Antibody mutations at the surface of a copper chaperone

A binder at this site faced a mixed chemical problem. The target, a copper chaperone from Burkholderiaceae (possibly one domain of it), displayed a hydrophobic loop beside several acidic side chains. Covering such a loop releases water favorably, but burying the nearby carboxylates is costly unless they gain polar partners. All structures and effects on binding described here were inferred by computation, not observed in experiments.

Target sequence: MEFLLDHALDDEAARAVKHEIWRVDPDAKVQIDRATSRVTVDSWLFPEEFVVAFEDAGFTVRINDH

Starting antibody Fv: VH: EVQLVESGGGLVQPGGSLRLSCAASGFTISSAYIHWVRQSPGKGLEWVARIYPNVGITRYADSVKGRFTISADTSKNTAYLQMNSLRAEDTAIYYCSRTERSPDKRIDYWGQGTLVTVSS VL: DIQMTQSPILLSASVGDRVTITCRASQDIKNYLAWYQQRTNGSPRLLIYSASNLQSGVPSRFSGSRSGTDFTLTISSLQPEDIADYYCQQYYTSLYTFGAGTKVEIK

The two are predicted to dock like this:
Amino acid sequence: MEFLLDHALDDEAARAVKHEIWRVDPDAKVQIDRATSRVTVDSWLFPEEFVVAFEDAGFTVRINDH
Amino acid sequence: EVQLVESGGGLVQPGGSLRLSCAASGFTISSAYIHWVRQSPGKGLEWVARIYPNVGITRYADSVKGRFTISADTSKNTAYLQMNSLRAEDTAIYYCSRTERSPDKRIDYWGQGTLVTVSS
Amino acid sequence: DIQMTQSPILLSASVGDRVTITCRASQDIKNYLAWYQQRTNGSPRLLIYSASNLQSGVPSRFSGSRSGTDFTLTISSLQPEDIADYYCQQYYTSLYTFGAGTKVEIK
């Protein structure tokens, strides 16, 4: 699943986003494209479980479904 | 052997409250979604709520939002449904069910159900 | 919400018949559809997941297929133990929805 964030990620924000994703699913695989503000999450959970995590990390997020 | 055993159903007046329990065995509920799904003659099968007990994330059907609360006690391997402000249309058999870690998020096990009757 | 329209409501057939139950989704759900069997006084049992995958322990006479938003459960040769209610369910969204059910009986 892929998420589009509303602003660019620096190192601190990227770490915060990964932390919140792993809080939801500790086994998730996370790839961040900081240039495009896209986050790819490989998880067995529904995408909306992660929307709250991104919002708690200070982002507005859109699910970019395949 | 995976088992889900519901309890706590009964007769209750409109506006009343009831708490259902779902005791799980053969797996750890923290590794799964736990759902409540109800079945009535008028509405058939209706998904009610789910919890991901590992972090306590919950979701509710619009028909029960604000009235029902799903929770879990992972130390007892048990999920709960607190039902408040009960209405006649809440009358149903309540099933506990599971979605284990899988790519497709299917429900793969159901309990035997517990009957809730809301009547004057 | 995604509506699941299931037909027929009642299906009467003889032992050995090929029976077909259909389910239509109100929007594209990809292949995220399950079929459940519920015998009298029983709980739902998963038969088919991902539209066409047979759950472990389910007899091979059960099969599922998809054409767009139309989904089909087929019993190739109806057996007496297949008398039950059958439900489709979408899990494309986290707000799961079910078909109204099909009662299968022996005539």

The prefixes H: and L: mark the antibody's heavy and light chains, and unprefixed residues belong to the target. Numbering runs sequentially along each chain rather than by an antibody convention.

The site comprised the loop residues W44, L45 and F46, the helical acids E48 and E49, and a flank running from R23 to D27. Each mutant was built on the best design so far, the incumbent, and compared with it.

Mutant 1. H:Y52→H in CDR-H2 was paired with L:Y96→E in CDR-L3. The heavy-chain tyrosine had rested against W44 and L45, and the light-chain one against F46. The mutant came out far behind in the prediction and was dropped. No reliable binding arrangement emerged. A charge beside F46 and a smaller, more polar ring at H:52 could each have suited the hydrophobic loop poorly.

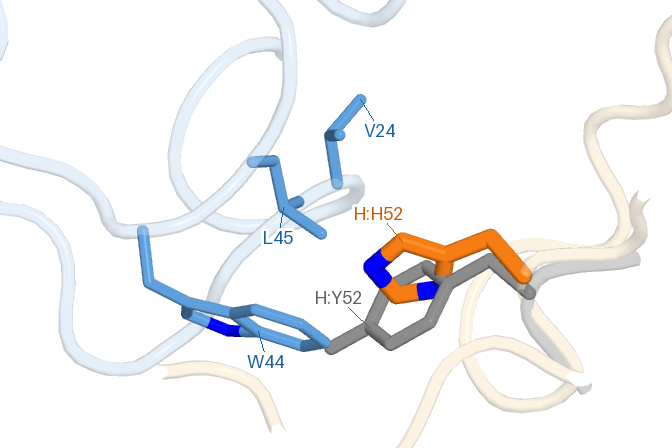
H:Y52→H laid onto the earlier design's pose near V24, W44 and L45, with the old side chain gray, the new one orange and target residues blue. The close-ups each come from a single predicted structure, whose polar contacts are dashed; some don't hold up in repeat predictions, and the text doesn't count them.

Mutant 2. H:N54→H replaced a CDR-H2 asparagine that had only grazed V24. The modelled interface improved, and this mutant became the incumbent. The histidine formed a hydrogen bond to the backbone of R23, while contact with V24 passed from H:V55 to H:Y52. The imidazole probably reached a backbone partner that the shorter amide could not.

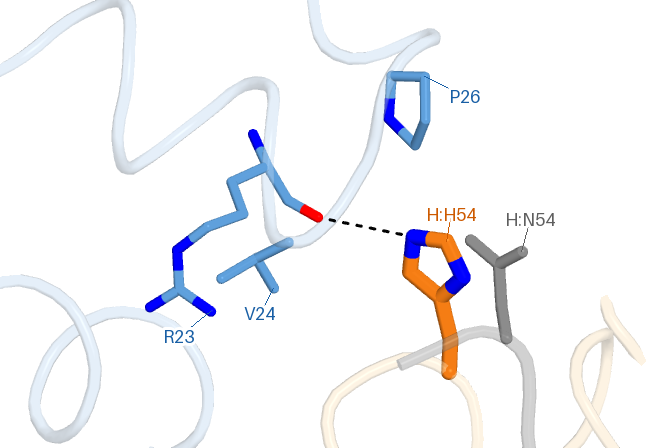
H:N54→H beside R23, V24 and P26.

Mutant 3. H:Y33→L in CDR-H1 came with H:S102→N in CDR-H3. The tyrosine had lain against W44, L45, F46 and E49, hydrogen-bonding to E49 and the F46 backbone; the serine had merely brushed W44. The modelled interface deteriorated. Leucine kept the hydrophobic contacts but could make no side-chain hydrogen bonds, and H:K105 lost its bond to the W44 backbone. Since H:N102 remained peripheral, the missing tyrosine was the likelier cause.

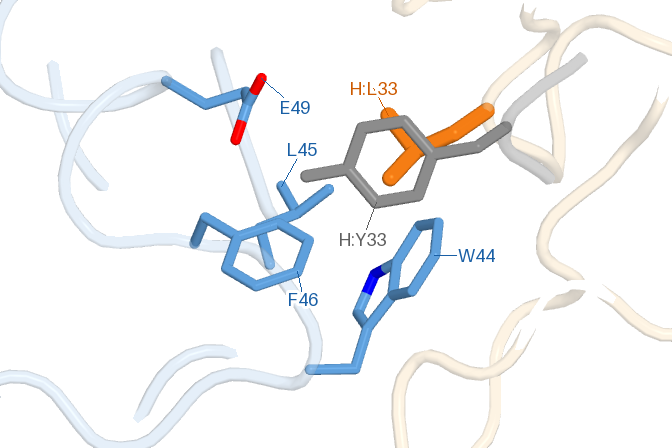
H:Y33→L among W44, L45, F46 and E49.

Mutant 4. H:R50→E reversed a CDR-H2 charge that had formed a salt bridge with E49, and L:Y92→R replaced a CDR-L3 ring lying against the target's H66. The prediction put this mutant far behind, with no dependable placement on the target. Repulsion between the new glutamate and E49 was a plausible reason, although the light-chain mutation may have contributed.

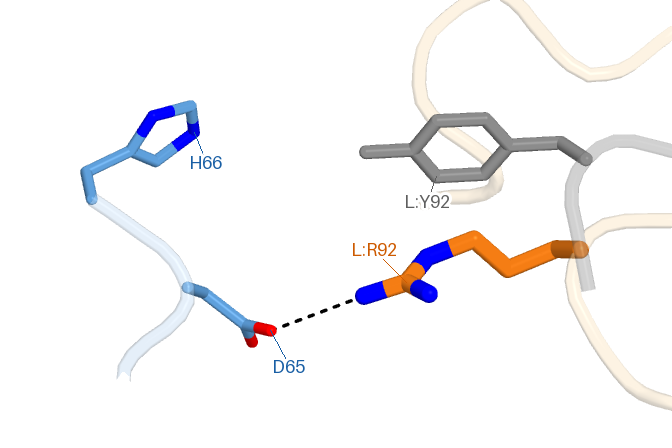
L:Y92→R near the target's D65 and H66.

Mutant 5. H:I57→P was combined with L:S94→E. The CDR-H2 isoleucine had contacted E49 and V52, while the CDR-L3 serine had touched F46 and hydrogen-bonded to E48. The modelled interface deteriorated sharply. The new glutamate still met F46 but sat close to the like charges of E48 and E49, which probably repelled it. Proline hardly reached E49, and H:Y52 lost contact with V24, so a disturbed CDR-H2 may have added to the cost.

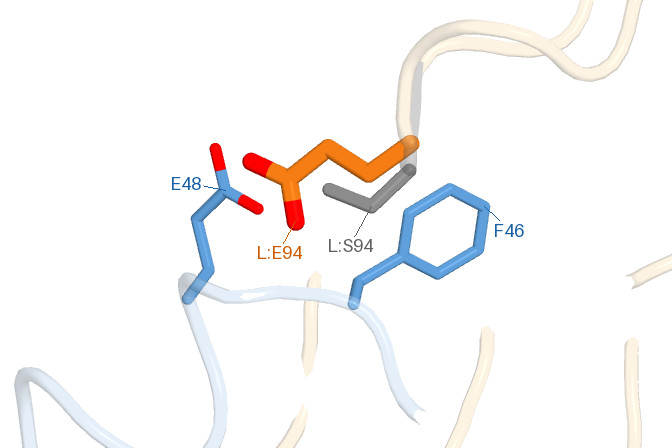
L:S94→E beside F46 and E48.

Mutant 6. Three tyrosines were exchanged through H:Y52→V, L:Y92→S and L:Y96→V. The first had contacted V24 and L45 and hydrogen-bonded to the V24 backbone; the others had met H66 and F46, respectively. This mutant fell far behind in the prediction and yielded no trustworthy complex. The short replacements presumably left too little surface against the target, but their separate effects were unknown.

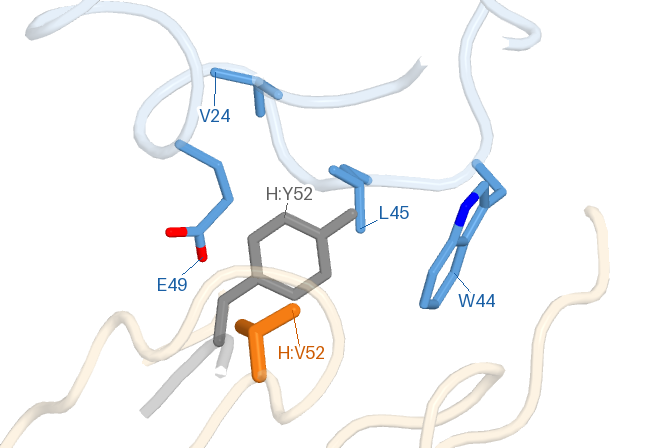
H:Y52→V with V24, W44, L45 and E49.

Mutant 7. H:V55→T put a hydroxyl in place of a methyl on a CDR-H2 residue that had only skimmed R23 and V24. It came out behind in the prediction. Threonine settled against V24, but H:Y52 lost both its packing and its backbone hydrogen bond there and met E49 instead. H:R50 also switched its salt bridge from E49 to E48. The cost seemed to lie in these neighboring shifts rather than in threonine itself.

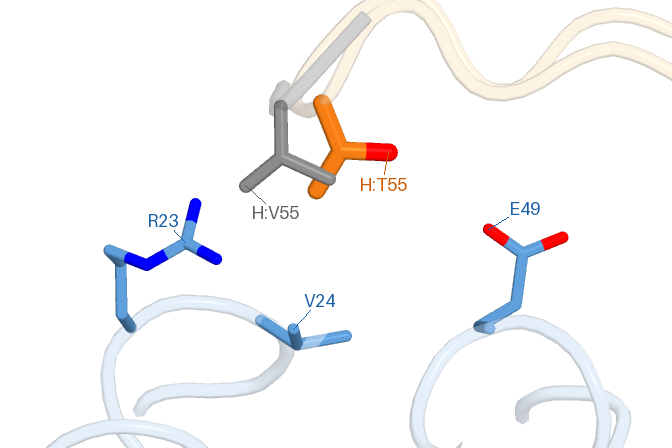
H:V55→T near R23, V24 and E49.

Mutant 8. H:Y52→P and H:H54→V replaced the residues bonded to the backbones of V24 and R23, while H:E100→I changed a CDR-H3 residue at the fringe of W44. The modelled interface deteriorated. Both backbone bonds vanished, as did the H:R50 salt bridge and the bond from H:K105 to W44. H:P52 met E49 and H:P53 lay against W44 and L45, but this new packing apparently did not repay the lost polar interactions.

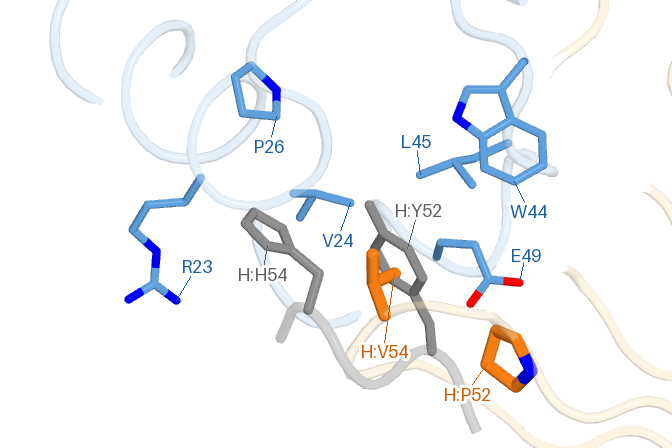
H:Y52→P and H:H54→V near R23, V24, W44, L45 and E49.

Mutant 9. H:I57→S, H:R59→Y and L:Y92→S replaced residues that had contacted, in order, E49 and V52, E48, and H66. The mutant finished about level in the prediction, so the incumbent stayed. The antibody adopted a different pose, with H:S57 hydrogen-bonded to E48, H:Y59 against P47 and bonded to D65, and L:S92 just reaching W44. The new contacts seemingly offset the old, which revealed little about each mutation in the original pose.

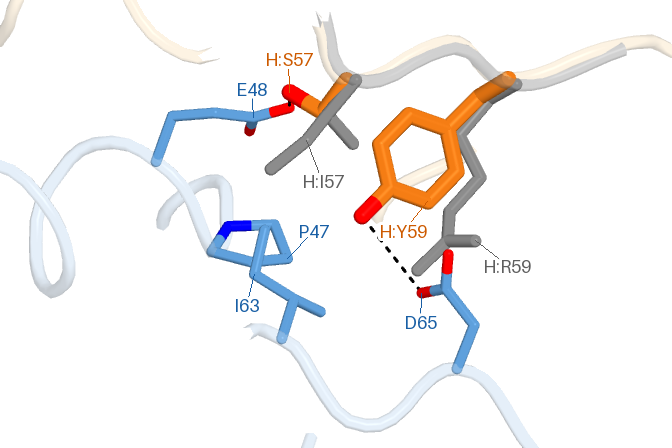
H:I57→S and H:R59→Y near P47, E48, I63 and D65, with the old binder laid onto the new pose.

Mutant 10. H:E100→Y replaced the glutamate at the fringe of W44, and L:Y96→F removed the hydroxyl from the ring touching F46. The pair came out ahead in the prediction, and both mutations were carried forward. H:Y100 remained marginal and L:F96 still met F46, so the contacts did not explain the gain. Removing an acid near an acidic target could have helped, as could burying a less polar ring.

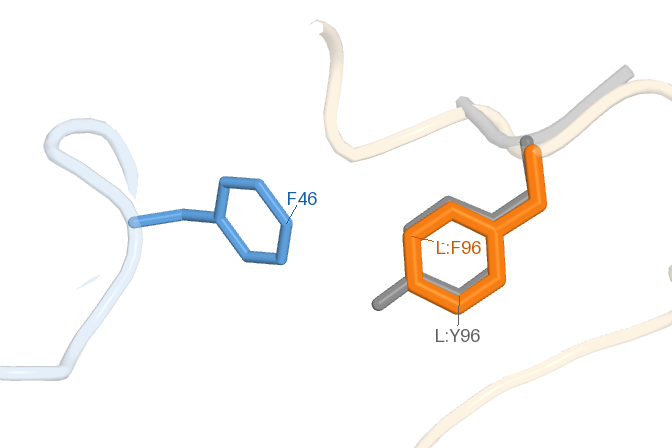
L:Y96→F beside F46.

Mutant 11. H:S31→N in CDR-H1 accompanied H:I57→T and L:Y92→N. The serine had grazed W44, the isoleucine had lain against E49 and V52, and the tyrosine now only brushed F46 and H66. The modelled interface improved, making this the new incumbent. H:T57 hydrogen-bonded to E49, H:Y52 gained contact with E49, and H:V55 closed on V24. H:N31 stayed peripheral and L:N92 made no lasting contact. A hydroxyl partner for the carboxylate was an attractive explanation, though it was never tested alone.

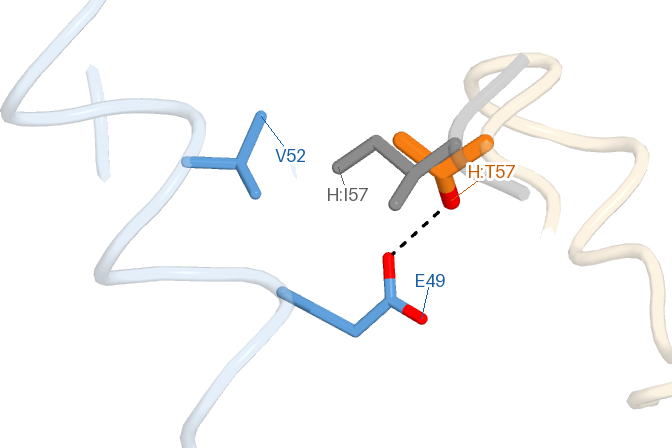
H:I57→T beside E49 and V52.

Mutant 12. H:V55→T was tried again, now with the valine resting against V24. The modelled interface was essentially unchanged, and valine was retained. Threonine made the same contact without the neighboring shifts of mutant 7. The effect of this similarly shaped residue apparently depended on its surroundings, and it offered no predicted advantage in either setting.

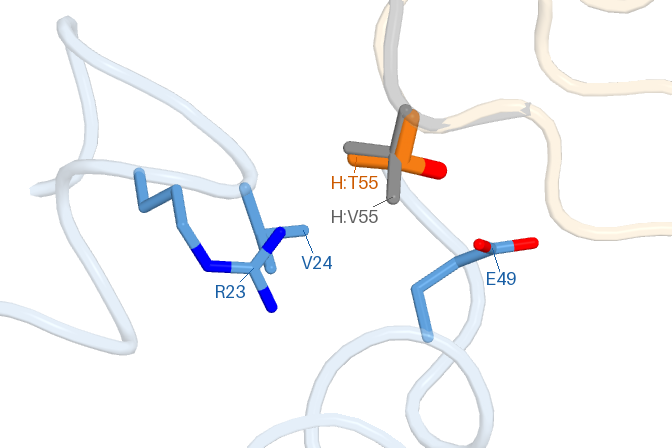
H:V55→T in the later design, near R23, V24 and E49.

Mutant 13. H:Y52→L, made alone, replaced a ring that spanned V24, W44, L45 and E49 and hydrogen-bonded to the V24 backbone. The prediction placed it behind the incumbent. Leucine kept W44, L45 and E49 but lost V24. H:V55 also left V24 and H:H54 lost its bond to R23, although H:K105 gained one to the S43 backbone. Tyrosine's length and hydroxyl thus seemed to hold CDR-H2 against this flank.

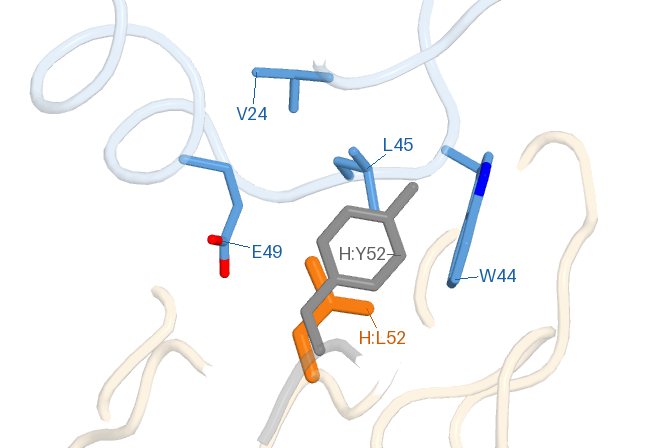
H:Y52→L among V24, W44, L45 and E49.

Mutant 14. H:Y33→L, H:Y52→N and L:S94→N replaced both heavy-chain tyrosines covering the hydrophobic loop, along with the serine that touched F46 and bonded to E48. The mutant came out far behind in the prediction, and no convincing pose was found. Losing both rings and their hydrogen bonds probably removed the core of the interface; the serine's share could not be separated.

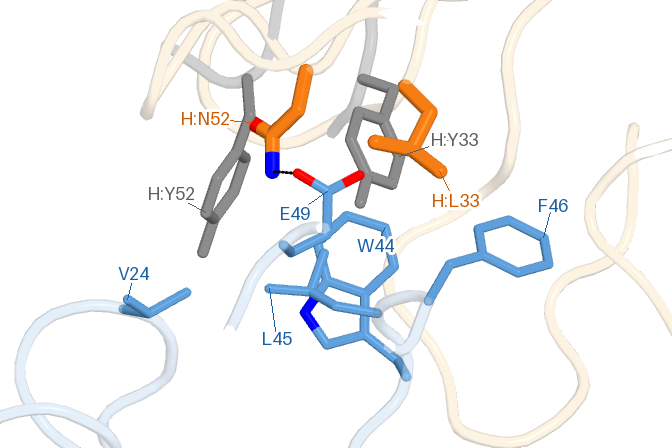
H:Y33→L and H:Y52→N near V24, W44, L45, F46 and E49.

Mutant 15. L:L95→I altered a CDR-L3 residue with no persistent target contact. The prediction showed no appreciable change, and leucine stayed. Isoleucine likewise failed to engage the target, as might be expected for an exchange of isomers outside the contact surface.

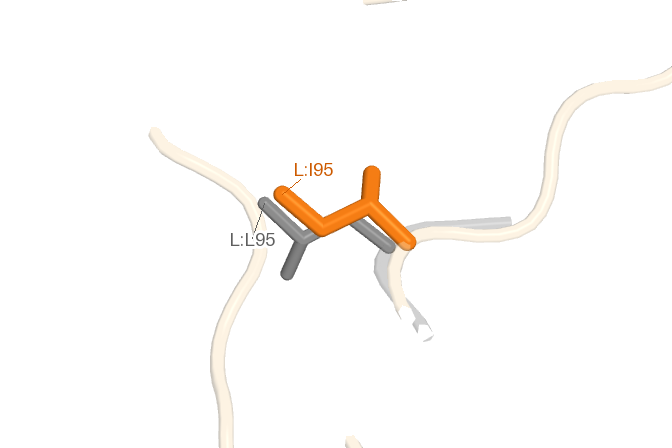
L:L95→I, with no target residue close enough to be drawn.

Mutant 16. H:A32→S and H:S102→L changed residues at the edge of W44, while H:Y52→V shortened the side chain spanning V24, W44, L45 and E49. The modelled interface deteriorated greatly. Valine lost V24 and scarcely reached the others, and H:H54 again lost its bond to R23. The other new residues stayed marginal, so the missing tyrosine was the leading suspect, consistent with mutant 13.

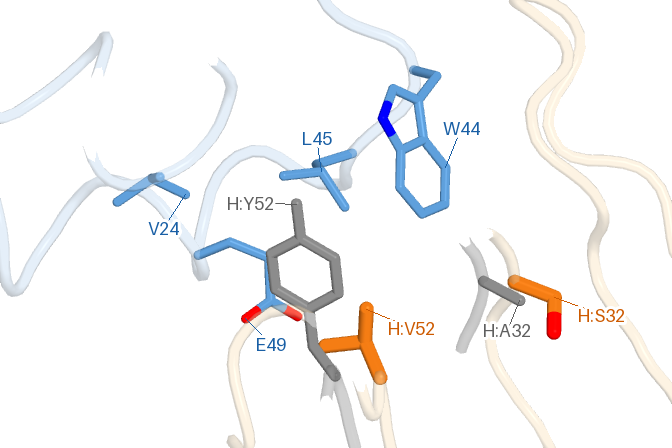
H:Y52→V and H:A32→S near V24, W44, L45 and E49.

The best design overall was mutant 11, which carried H:S31→N, H:N54→H, H:I57→T, H:E100→Y, L:Y92→N and L:Y96→F. It came out far ahead of the starting antibody in the prediction, although confidence in its modelled interface was only moderate.

Final sequence: VH: EVQLVESGGGLVQPGGSLRLSCAASGFTISNAYIHWVRQSPGKGLEWVARIYPHVGTTRYADSVKGRFTISADTSKNTAYLQMNSLRAEDTAIYYCSRTYRSPDKRIDYWGQGTLVTVSS VL: DIQMTQSPILLSASVGDRVTITCRASQDIKNYLAWYQQRTNGSPRLLIYSASNLQSGVPSRFSGSRSGTDFTLTISSLQPEDIADYYCQQYNTSLFTFGAGTKVEIK

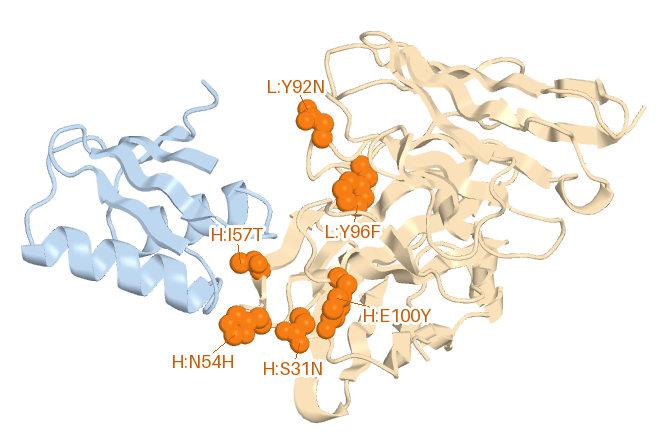
The whole final complex, with the target pale blue, the binder pale orange and side chains that differ from the start shown as orange spheres.

The predictions favored aromatic cover for W44, L45 and F46, combined with hydrogen bonds around it. Tyrosine suited H:33, where it bonded to E49 and the F46 backbone, and H:52, where it reached the V24 backbone. Every mutant that replaced either fell behind, though only H:Y52→L was tested alone. Phenylalanine at L:96 and the long chain of H:K105 completed the cover. On the flank, histidine at H:54 gave the only gain traced to a single mutation, and valine at H:55 sufficed against V24.

For the target's acids, the predictions favored small hydroxyl residues and positive charges: H:T57 at E49, L:S94 and H:R59 at E48, and H:R101 at D27. They argued against smaller side chains at H:33, H:52 and L:96, against proline at H:52 or H:57, and against glutamate at H:50, L:94 or L:96. Most of those warnings came from combined mutations, but together they pointed to keeping the rings over the hydrophobic loop and keeping negative charge away from its acidic border.